The target is a nucleotidyltransferase domain-containing protein from a Planctomycetota bacterium.

Target sequence: MQNISSVNELLNELKERLAATYGDRLDAVVLFGSEVRGDARADSDIDLLVVLRGPMDDYGIELERSLAAVYPVALRVERRVSVKLLGRRDYEQGDSPLVREVRRTGVAA

Starting nanobody, numbered sequentially rather than by an antibody scheme: QVQLVETGGGLVQPGGSLRLSCTASGFTLSLHNATWYRQAPGKQRELVAVISDNGDETNYTDSVRGRFTISRDNTKNMVYLQMNSLKPEDTAVYYCNVNYFLSWGQGTQVTVSS

Predicted starting complex, target first:
Amino acid sequence: MQNISSVNELLNELKERLAATYGDRLDAVVLFGSEVRGDARADSDIDLLVVLRGPMDDYGIELERSLAAVYPVALRVERRVSVKLLGRRDYEQGDSPLVREVRRTGVAA
Amino acid sequence: QVQLVETGGGLVQPGGSLRLSCTASGFTLSLHNATWYRQAPGKQRELVAVISDNGDETNYTDSVRGRFTISRDNTKNMVYLQMNSLKPEDTAVYYCNVNYFLSWGQGTQVTVSS
Repeated sequence: MQNISSVNELLNELKERLAATYGDRLDAVVLFGSEVRGDARADSDIDLLVVLRGPMDDYGIELERSLAAVYPVALRVERRVSVKLLGRRDYEQGDSPLVREVRRTGVAA
Repeated sequence: QVQLVETGGGLVQPGGSLRLSCTASGFTLSLHNATWYRQAPGKQRELVAVISDNGDETNYTDSVRGRFTISRDNTKNMVYLQMNSLKPEDTAVYYCNVNYFLSWGQGTQVTVSS
């Protein structure tokens, strides 16, 4: 079972790197799924939601930017970081399977 | 209006107990996990305890395991943190978060001092 102290360290570093990339556009960083529940295996992805303020113009560019920001963490822990991106409004008003899973299992930085 | 409010903090002697409450209004808490965080002066905010949306799973940071208990009452739209055997190191502002709001409330101050 994943202990919360290691989740704290992971989440803090991920937030720090994403904040350096996005500055004031970064609204939230939320870790979710198996990593939070404590049933993550060594080969499981680390599931991360990145929430941005304002509209996103090009999802692919923003995703690539996020992946570049988190890559050093993924390399150090030897696991993939699976990034999803949403705007604040889409998260608050959404009812997708992604949004439901984040609400059910997520921990924000 | 949608609101999440922390209460129950205070001044307590080492070894004492406090019970924090997180009250939700304007939305249904049972669709969300809930997390207690704390932030001591000059420190980063840290996760303390997490409880799943239906209450079946809980987890704690190492420094509070065995002393703190997170619980929820979905019929009252509330989450609790029972804090026993309090230490000066537990002094912090405590926050709850349920991933409905991606912003932080005012929190509730816990001070453990002889």

Every structure and effect on binding described here was computed, not measured in an experiment.

## Step 1: Swaps in CDR1 and CDR3

The nanobody carrying L31→F/H32→K/T35→I/L102→G scored far below the starting design, which remained the baseline. The variant could not be placed reliably on the target, so only the old contacts offered clues. Binder L102 had rested against target A28, V30 and Y91, and binder H32 against target R103, while positions 31 and 35 were peripheral. Glycine removed a hydrophobic side chain and added flexibility, a plausible cost, though any of the swaps could have contributed.

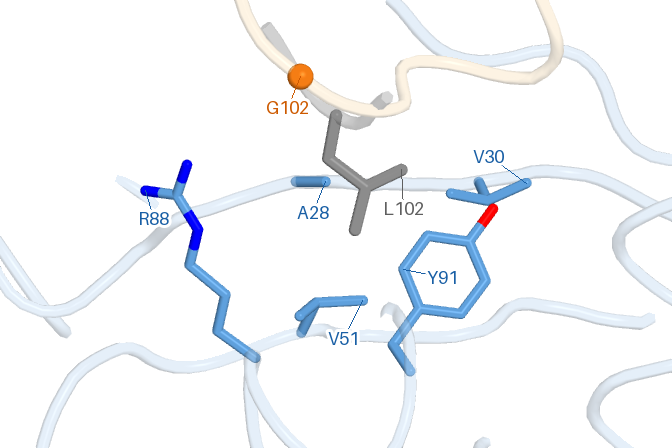
L102→G beside target A28, V30 and Y91, with the old side chain in gray, the new residue in orange and target residues in blue. Throughout, dashed lines are the polar contacts of just the one model drawn; the text goes by what most predictions agree on, which may be fewer bonds.

## Step 2: Larger side chains across the loops

T35→K/N59→K/N99→L/Y100→W scored about level with the baseline and was not kept. Binder K35 gained a hydrogen bond to the backbone of target G106, and W100 leaned on target R103. In exchange, the replaced asparagines at 59 and 99 took with them their hydrogen bonds to target Q2 and G106, and binder H32 and N33 lost contact with target R103 and R104, respectively. Gains and losses may have cancelled.

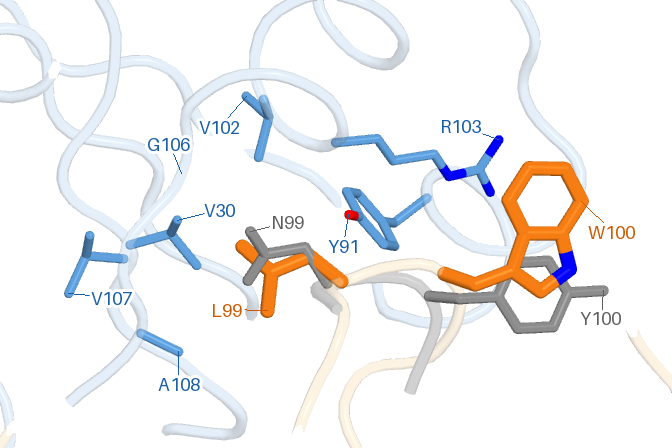
N99→L/Y100→W with target Y91, R103 and G106.

## Step 3: Tyrosine at position 33

N33→Y scored far above the baseline and took its place. In CDR1, the asparagine had hydrogen-bonded along the target backbone from R103 to G106. Tyrosine gave up some of those bonds, but kept the main-chain bond to target R104, stayed against R104 and T105, and reached across to V36 and R37. The large ring probably helped by bridging two helical stretches of the target. Binder N59 also gained a hydrogen bond to the backbone of target M1.

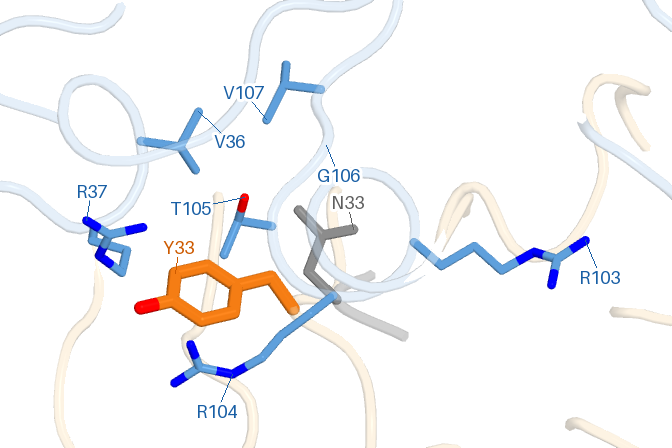
N33→Y among target V36, R37, R104 and T105.

## Step 4: Arginine at position 32

With H32→R, the design scored below the baseline. Binder H32 had lain against target R103 and hydrogen-bonded to its backbone. Arginine did neither, and brought its positive charge close to that of R103. Lost contact and repulsion were both reasonable explanations.

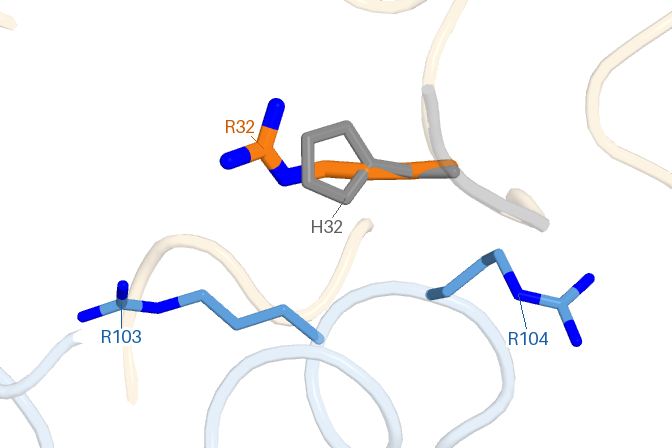
H32→R next to target R103 and R104.

## Step 5: Glutamate and tyrosine in CDR2

D53→E/N59→Y scored far below the baseline. Binder E53 preserved the salt bridge that aspartate had made with target R104. Y59 retained the asparagine's contacts with target M1 and I4, adding packing against M1 and a hydrogen bond to the backbone of target R37. These contacts did not explain the drop.

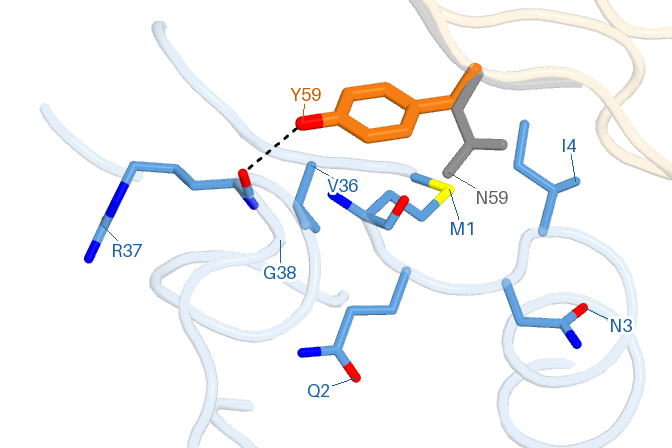
N59→Y with target M1, I4 and R37.

## Step 6: Serine and aspartate in CDR2

At the same positions, D53→S/N59→D also scored far below the baseline. Short, neutral S53 lost the salt bridge to target R104, while D59 stayed by the target's N-terminus, now bonding to the backbone of N3 and I4. Binder Y33 also lost its hold on target R104 and T105. Disruption around R104 was a likely cause, although neither swap was tested alone.

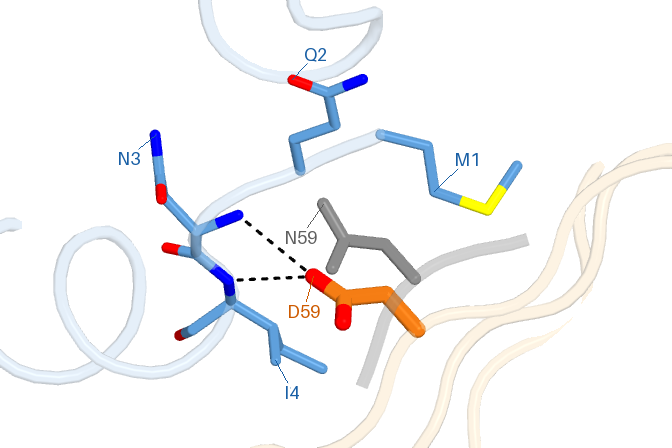
N59→D beside target M1, Q2, N3 and I4.

## Step 7: Tryptophan at position 98

The single CDR3 swap V98→W scored far below the baseline. Valine and tryptophan both only grazed target R103, and binder Y100 actually gained contact with that arginine. The interface therefore gave no clear reason; perhaps the bulky ring fitted poorly within the nanobody itself.

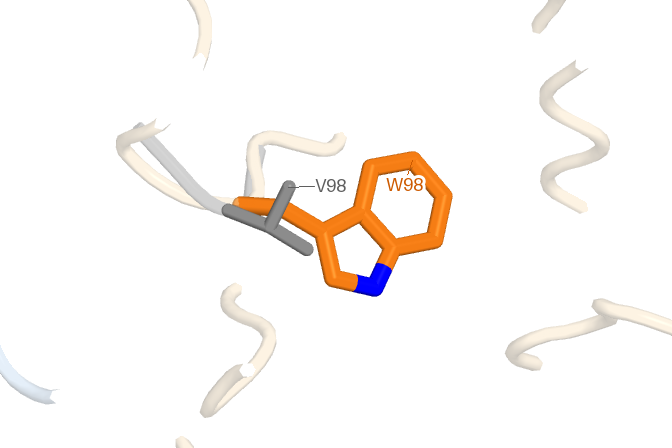
V98→W, with no target residue near enough to be drawn.

## Step 8: Polar residues at 31, 101 and 102, a ring at 32

L31→D/H32→F/F101→Q/L102→S scored below the baseline. Binder L102 had nestled among target A28, V51, R88 and Y91, whereas serine merely brushed target D27. F32 stayed against target R103 but could not reproduce histidine's hydrogen bond, and positions 31 and 101 still made little or no contact. Binder N99 traded its bond to target Y91 for one to V102, and binder Y37 lost its packing with target A108. Vacating the leucine's site was a plausible, but not isolated, cause.

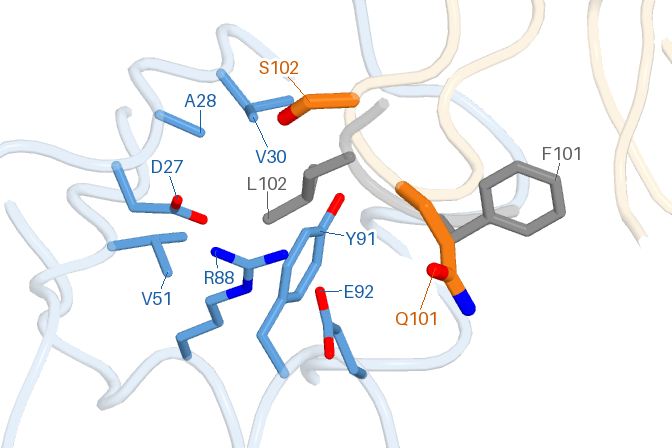
L102→S/F101→Q with target D27, A28, V51, R88 and Y91.

## Step 9: Arginine at 32, alanine at 99

H32→R/N99→A scored above the baseline, and both swaps were carried forward. Binder R32 gave up histidine's hold on target R103. Alanine lost the asparagine's hydrogen bond to target G106 but stayed against that residue, kept its own backbone bond to target Y91, and gained contact with target V102.

Because H32→R alone had hurt this same baseline, the gain pointed to N99→A, at least alongside R32. A methyl group may have fitted this spot without the cost of stripping water from a polar amide.

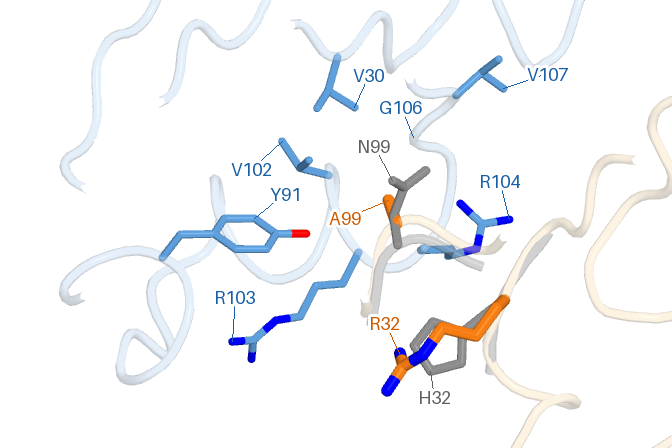
N99→A/H32→R with target Y91, V102, R103 and G106.

## Step 10: Asparagine at position 33

The reversal Y33→N scored far below the new baseline. Asparagine maintained the main-chain bond to target R104 and contact with T105, but lost the ring's packing against target V36, R37 and R104. This supported the reading of step 3: the backbone bond alone seemed insufficient without the side chain's reach.

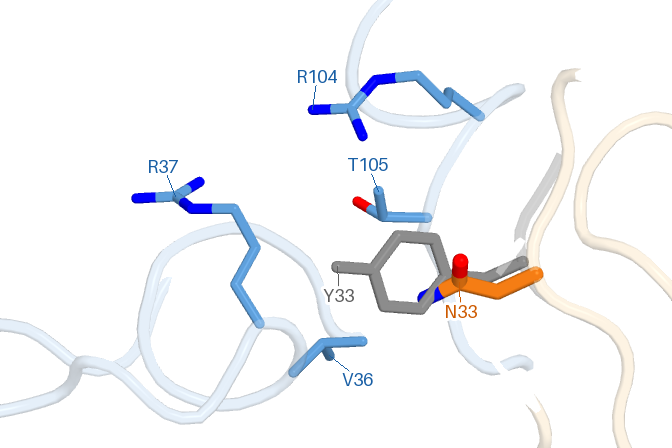
Y33→N beside target V36, R37, R104 and T105.

## Step 11: Histidine at 33, leucine at 100

Y33→H/Y100→L scored far below the baseline. Histidine's smaller, more polar ring only skimmed target V36, R104 and T105, where tyrosine had sat snugly. Binder D53 lost its salt bridge to target R104, and A99 lost contact with target V102. Position 100 remained at the fringe of target Y91 and R103, making position 33 the likelier source of trouble.

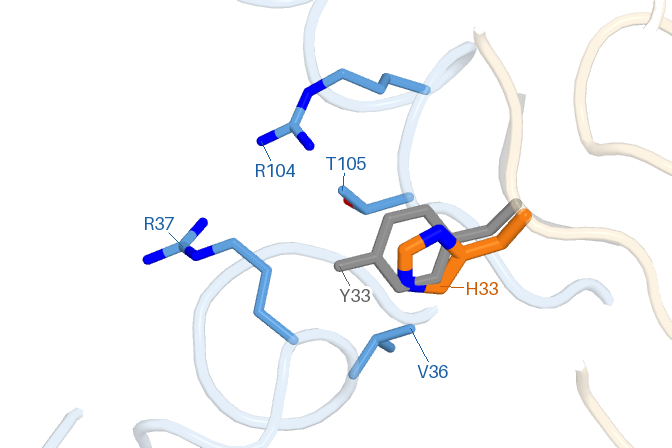
Y33→H with target V36, R37, R104 and T105.

## Step 12: Isoleucine at 33, tryptophan at 102

Together, Y33→I/L102→W scored far below the baseline. Isoleucine held on to target R104 and T105 but fell short of V36 and R37. Tryptophan left the leucine's partners for target V30 and A108. The backbone bond to target Y91 passed from binder A99 to Y100, and binder Y37 lost its packing with target A108, suggesting that the larger residue displaced its neighbours. Either swap could have been costly.

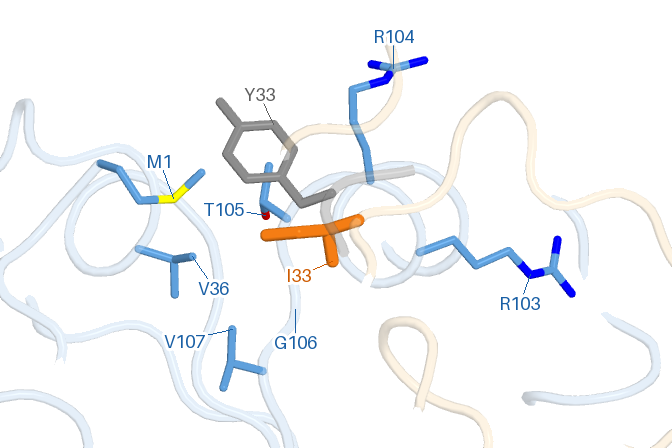
Y33→I near target V36, R104 and T105.

## Step 13: Phenylalanine at position 100

Y100→F scored below the baseline. The binder's tyrosine had made only glancing contact with target Y91 and R103; without the hydroxyl, the ring settled against both, as well as target E92. The closer packing did not account for the result, a reminder that more contact need not mean stronger predicted binding.

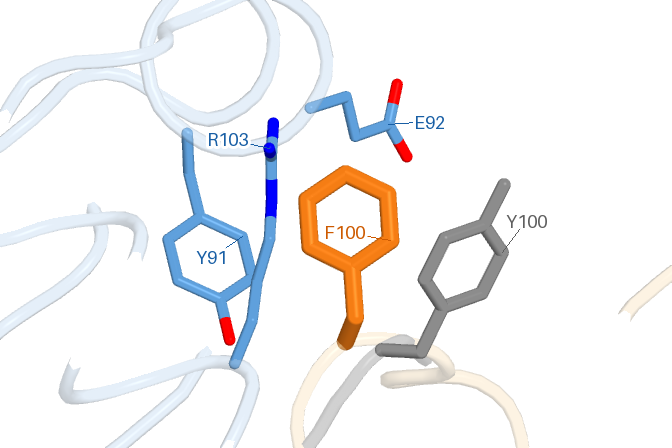
Y100→F among target Y91, E92 and R103.

## Step 14: Swaps around the rim

T28→S/L31→R/Y100→F/F101→E scored above the baseline and replaced it. Binder position 28 stayed clear of the target, and R31, like the leucine before it, only grazed target R104. F100 lay against target R103, while E101 introduced a negative charge near target E92, which would ordinarily be unfavorable.

Since Y100→F alone had hurt, the gain depended on at least one of its companions. The contacts did not show how, though replacing apparently exposed hydrophobic residues with charged ones may have suited the loops.

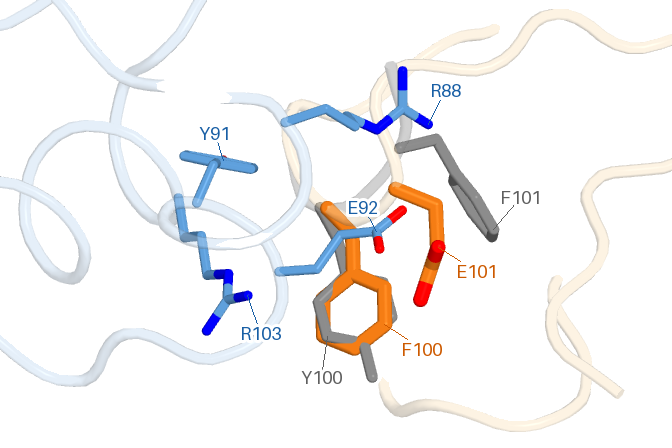
Y100→F/F101→E with target R88, Y91, E92 and R103.

## Step 15: Valine at 33 with CDR3 swaps

Y33→V/A99→L/F100→D/L102→Y scored far below the updated baseline, and no dependable bound arrangement emerged. Every replaced residue had touched the target: Y33 between V36 and T105, A99 at Y91 and G106, F100 at R103, and L102 at the hydrophobic patch around V30. Disturbing all these sites together left no way to apportion the loss.

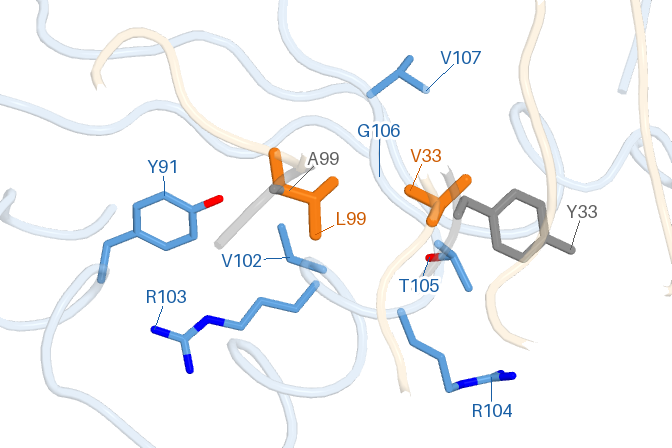
A99→L/Y33→V with target Y91, R104, T105 and G106.

## Step 16: Phenylalanine at position 33

Y33→F scored far below the baseline. Phenylalanine preserved contact with target V36 and T105 and the main-chain bond to R104, but no longer pressed against target R37 or R104. Only a hydroxyl had been removed, so an aromatic ring alone was evidently not enough. No hydrogen bond was seen for that hydroxyl; its extra reach or polarity may have helped seat the ring beside the arginines.

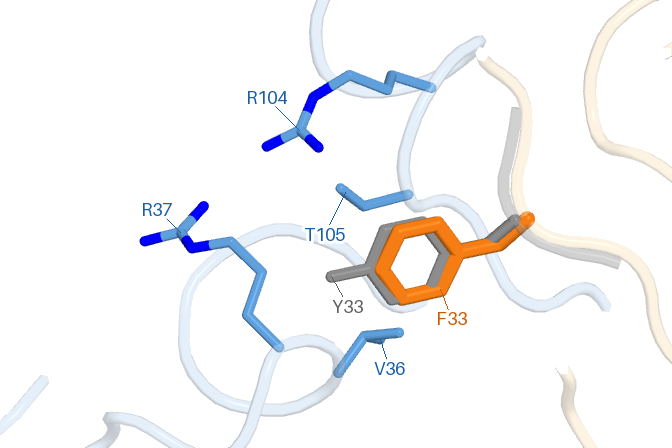
Y33→F among target V36, R37, R104 and T105.

## Step 17: Valine at position 102

With L102→V, the nanobody scored far below the baseline. Leucine had reached A28, V30 and V51 on the target's strands, along with Y91. Valine touched only target R88 and Y91 on the neighbouring helix. This swap isolated position 102 and suggested that a hydrophobic side chain there also needed enough length to reach the strands.

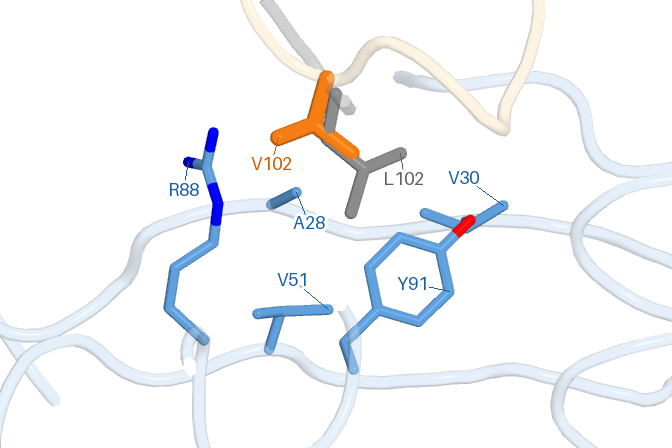
L102→V beside target A28, V30, V51, R88 and Y91.

## Step 18: Swaps at 32, 33, 99 and 101

R32→W/Y33→R/A99→N/E101→W scored far below the baseline. Binder W32 gained contact with target R103, N99 bonded to the backbone of target R103 and G106, and W101 removed the like charge near target E92 without finding a partner. However, R33 retained only target T105 among tyrosine's partners, and the salt bridge from binder D53 to target R104 disappeared. A positive residue probably suited the space between target R37 and R104 poorly, though its effect was not separated from the others.

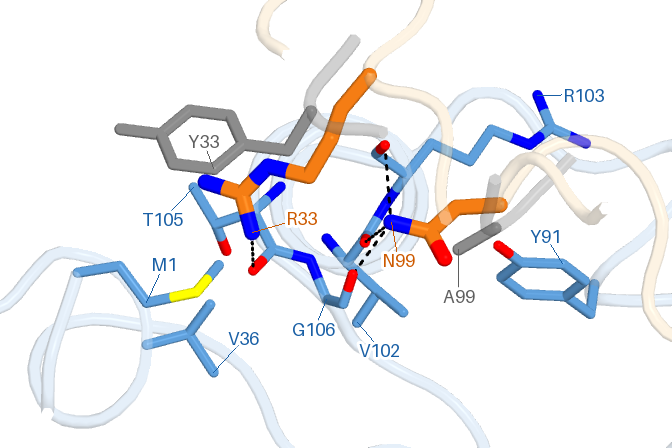
Y33→R/A99→N with target V36, Y91, R103, T105 and G106.

## Step 19: Glutamine at 32, leucine at 99

R32→Q/A99→L scored far below the baseline. Binder position 32 stayed marginal to target R103 and R104. Leucine kept alanine's contacts and added target V30, V107 and A108, but binder Y33 lost target V36 and binder L47 lost target M1. The added bulk may have shifted the nanobody. Still, L99 had been part of a neutral combination in step 2, before Y33 arrived, so any penalty may depend on context, and Q32 could have shared the blame.

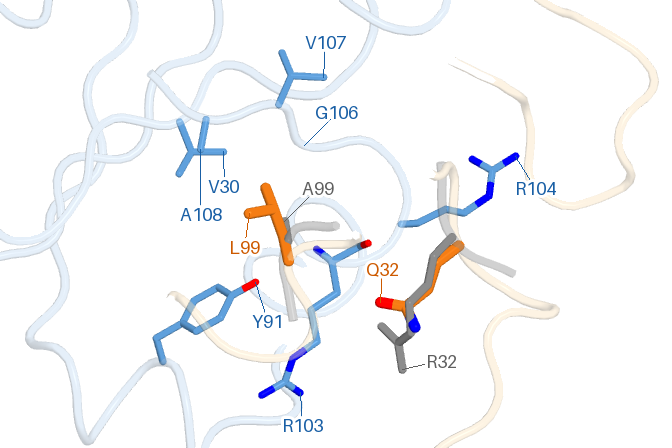
A99→L/R32→Q with target V30, Y91, R103, G106 and A108.

## What the predictions favored

The best design came from step 14 and scored far above the start, carrying T28→S/L31→R/H32→R/N33→Y/N99→A/Y100→F/F101→E.

Final sequence: QVQLVETGGGLVQPGGSLRLSCTASGFSLSRRYATWYRQAPGKQRELVAVISDNGDETNYTDSVRGRFTISRDNTKNMVYLQMNSLKPEDTAVYYCNVAFELSWGQGTQVTVSS

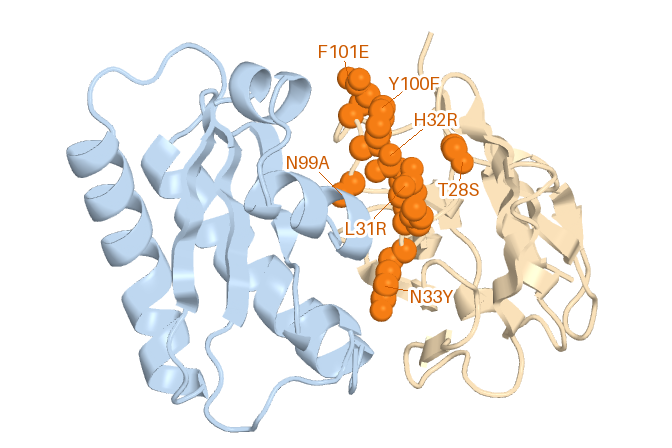
The final complex, with the target in pale blue, the binder in pale orange and side chains that differ from the start as orange spheres.

Above all, the predictions favored tyrosine at binder position 33, spanning target V36, R37, R104 and T105, and leucine at 102, reaching target A28, V30, V51 and Y91. Alongside Y33, they preferred a small alanine at 99, with its backbone bonded to target Y91. Binder D53, paired with target R104, and N59, at the target's N-terminus, appeared worth keeping, although neither was changed alone.

The nanobody's framework also carried much of the modelled interface, though it was never varied: Y37 met target A108, Q44 bonded to target N12, and L47 and T61 lay along the target's first helix. At the rim, charged residues at binder positions 31, 32 and 101 and phenylalanine at 100 were favored only in combinations.

For predicted binding, the things to avoid were replacing Y33, even with phenylalanine, shortening L102, putting tryptophan at 98, and adding contacts elsewhere at the expense of those made by Y33 and L102.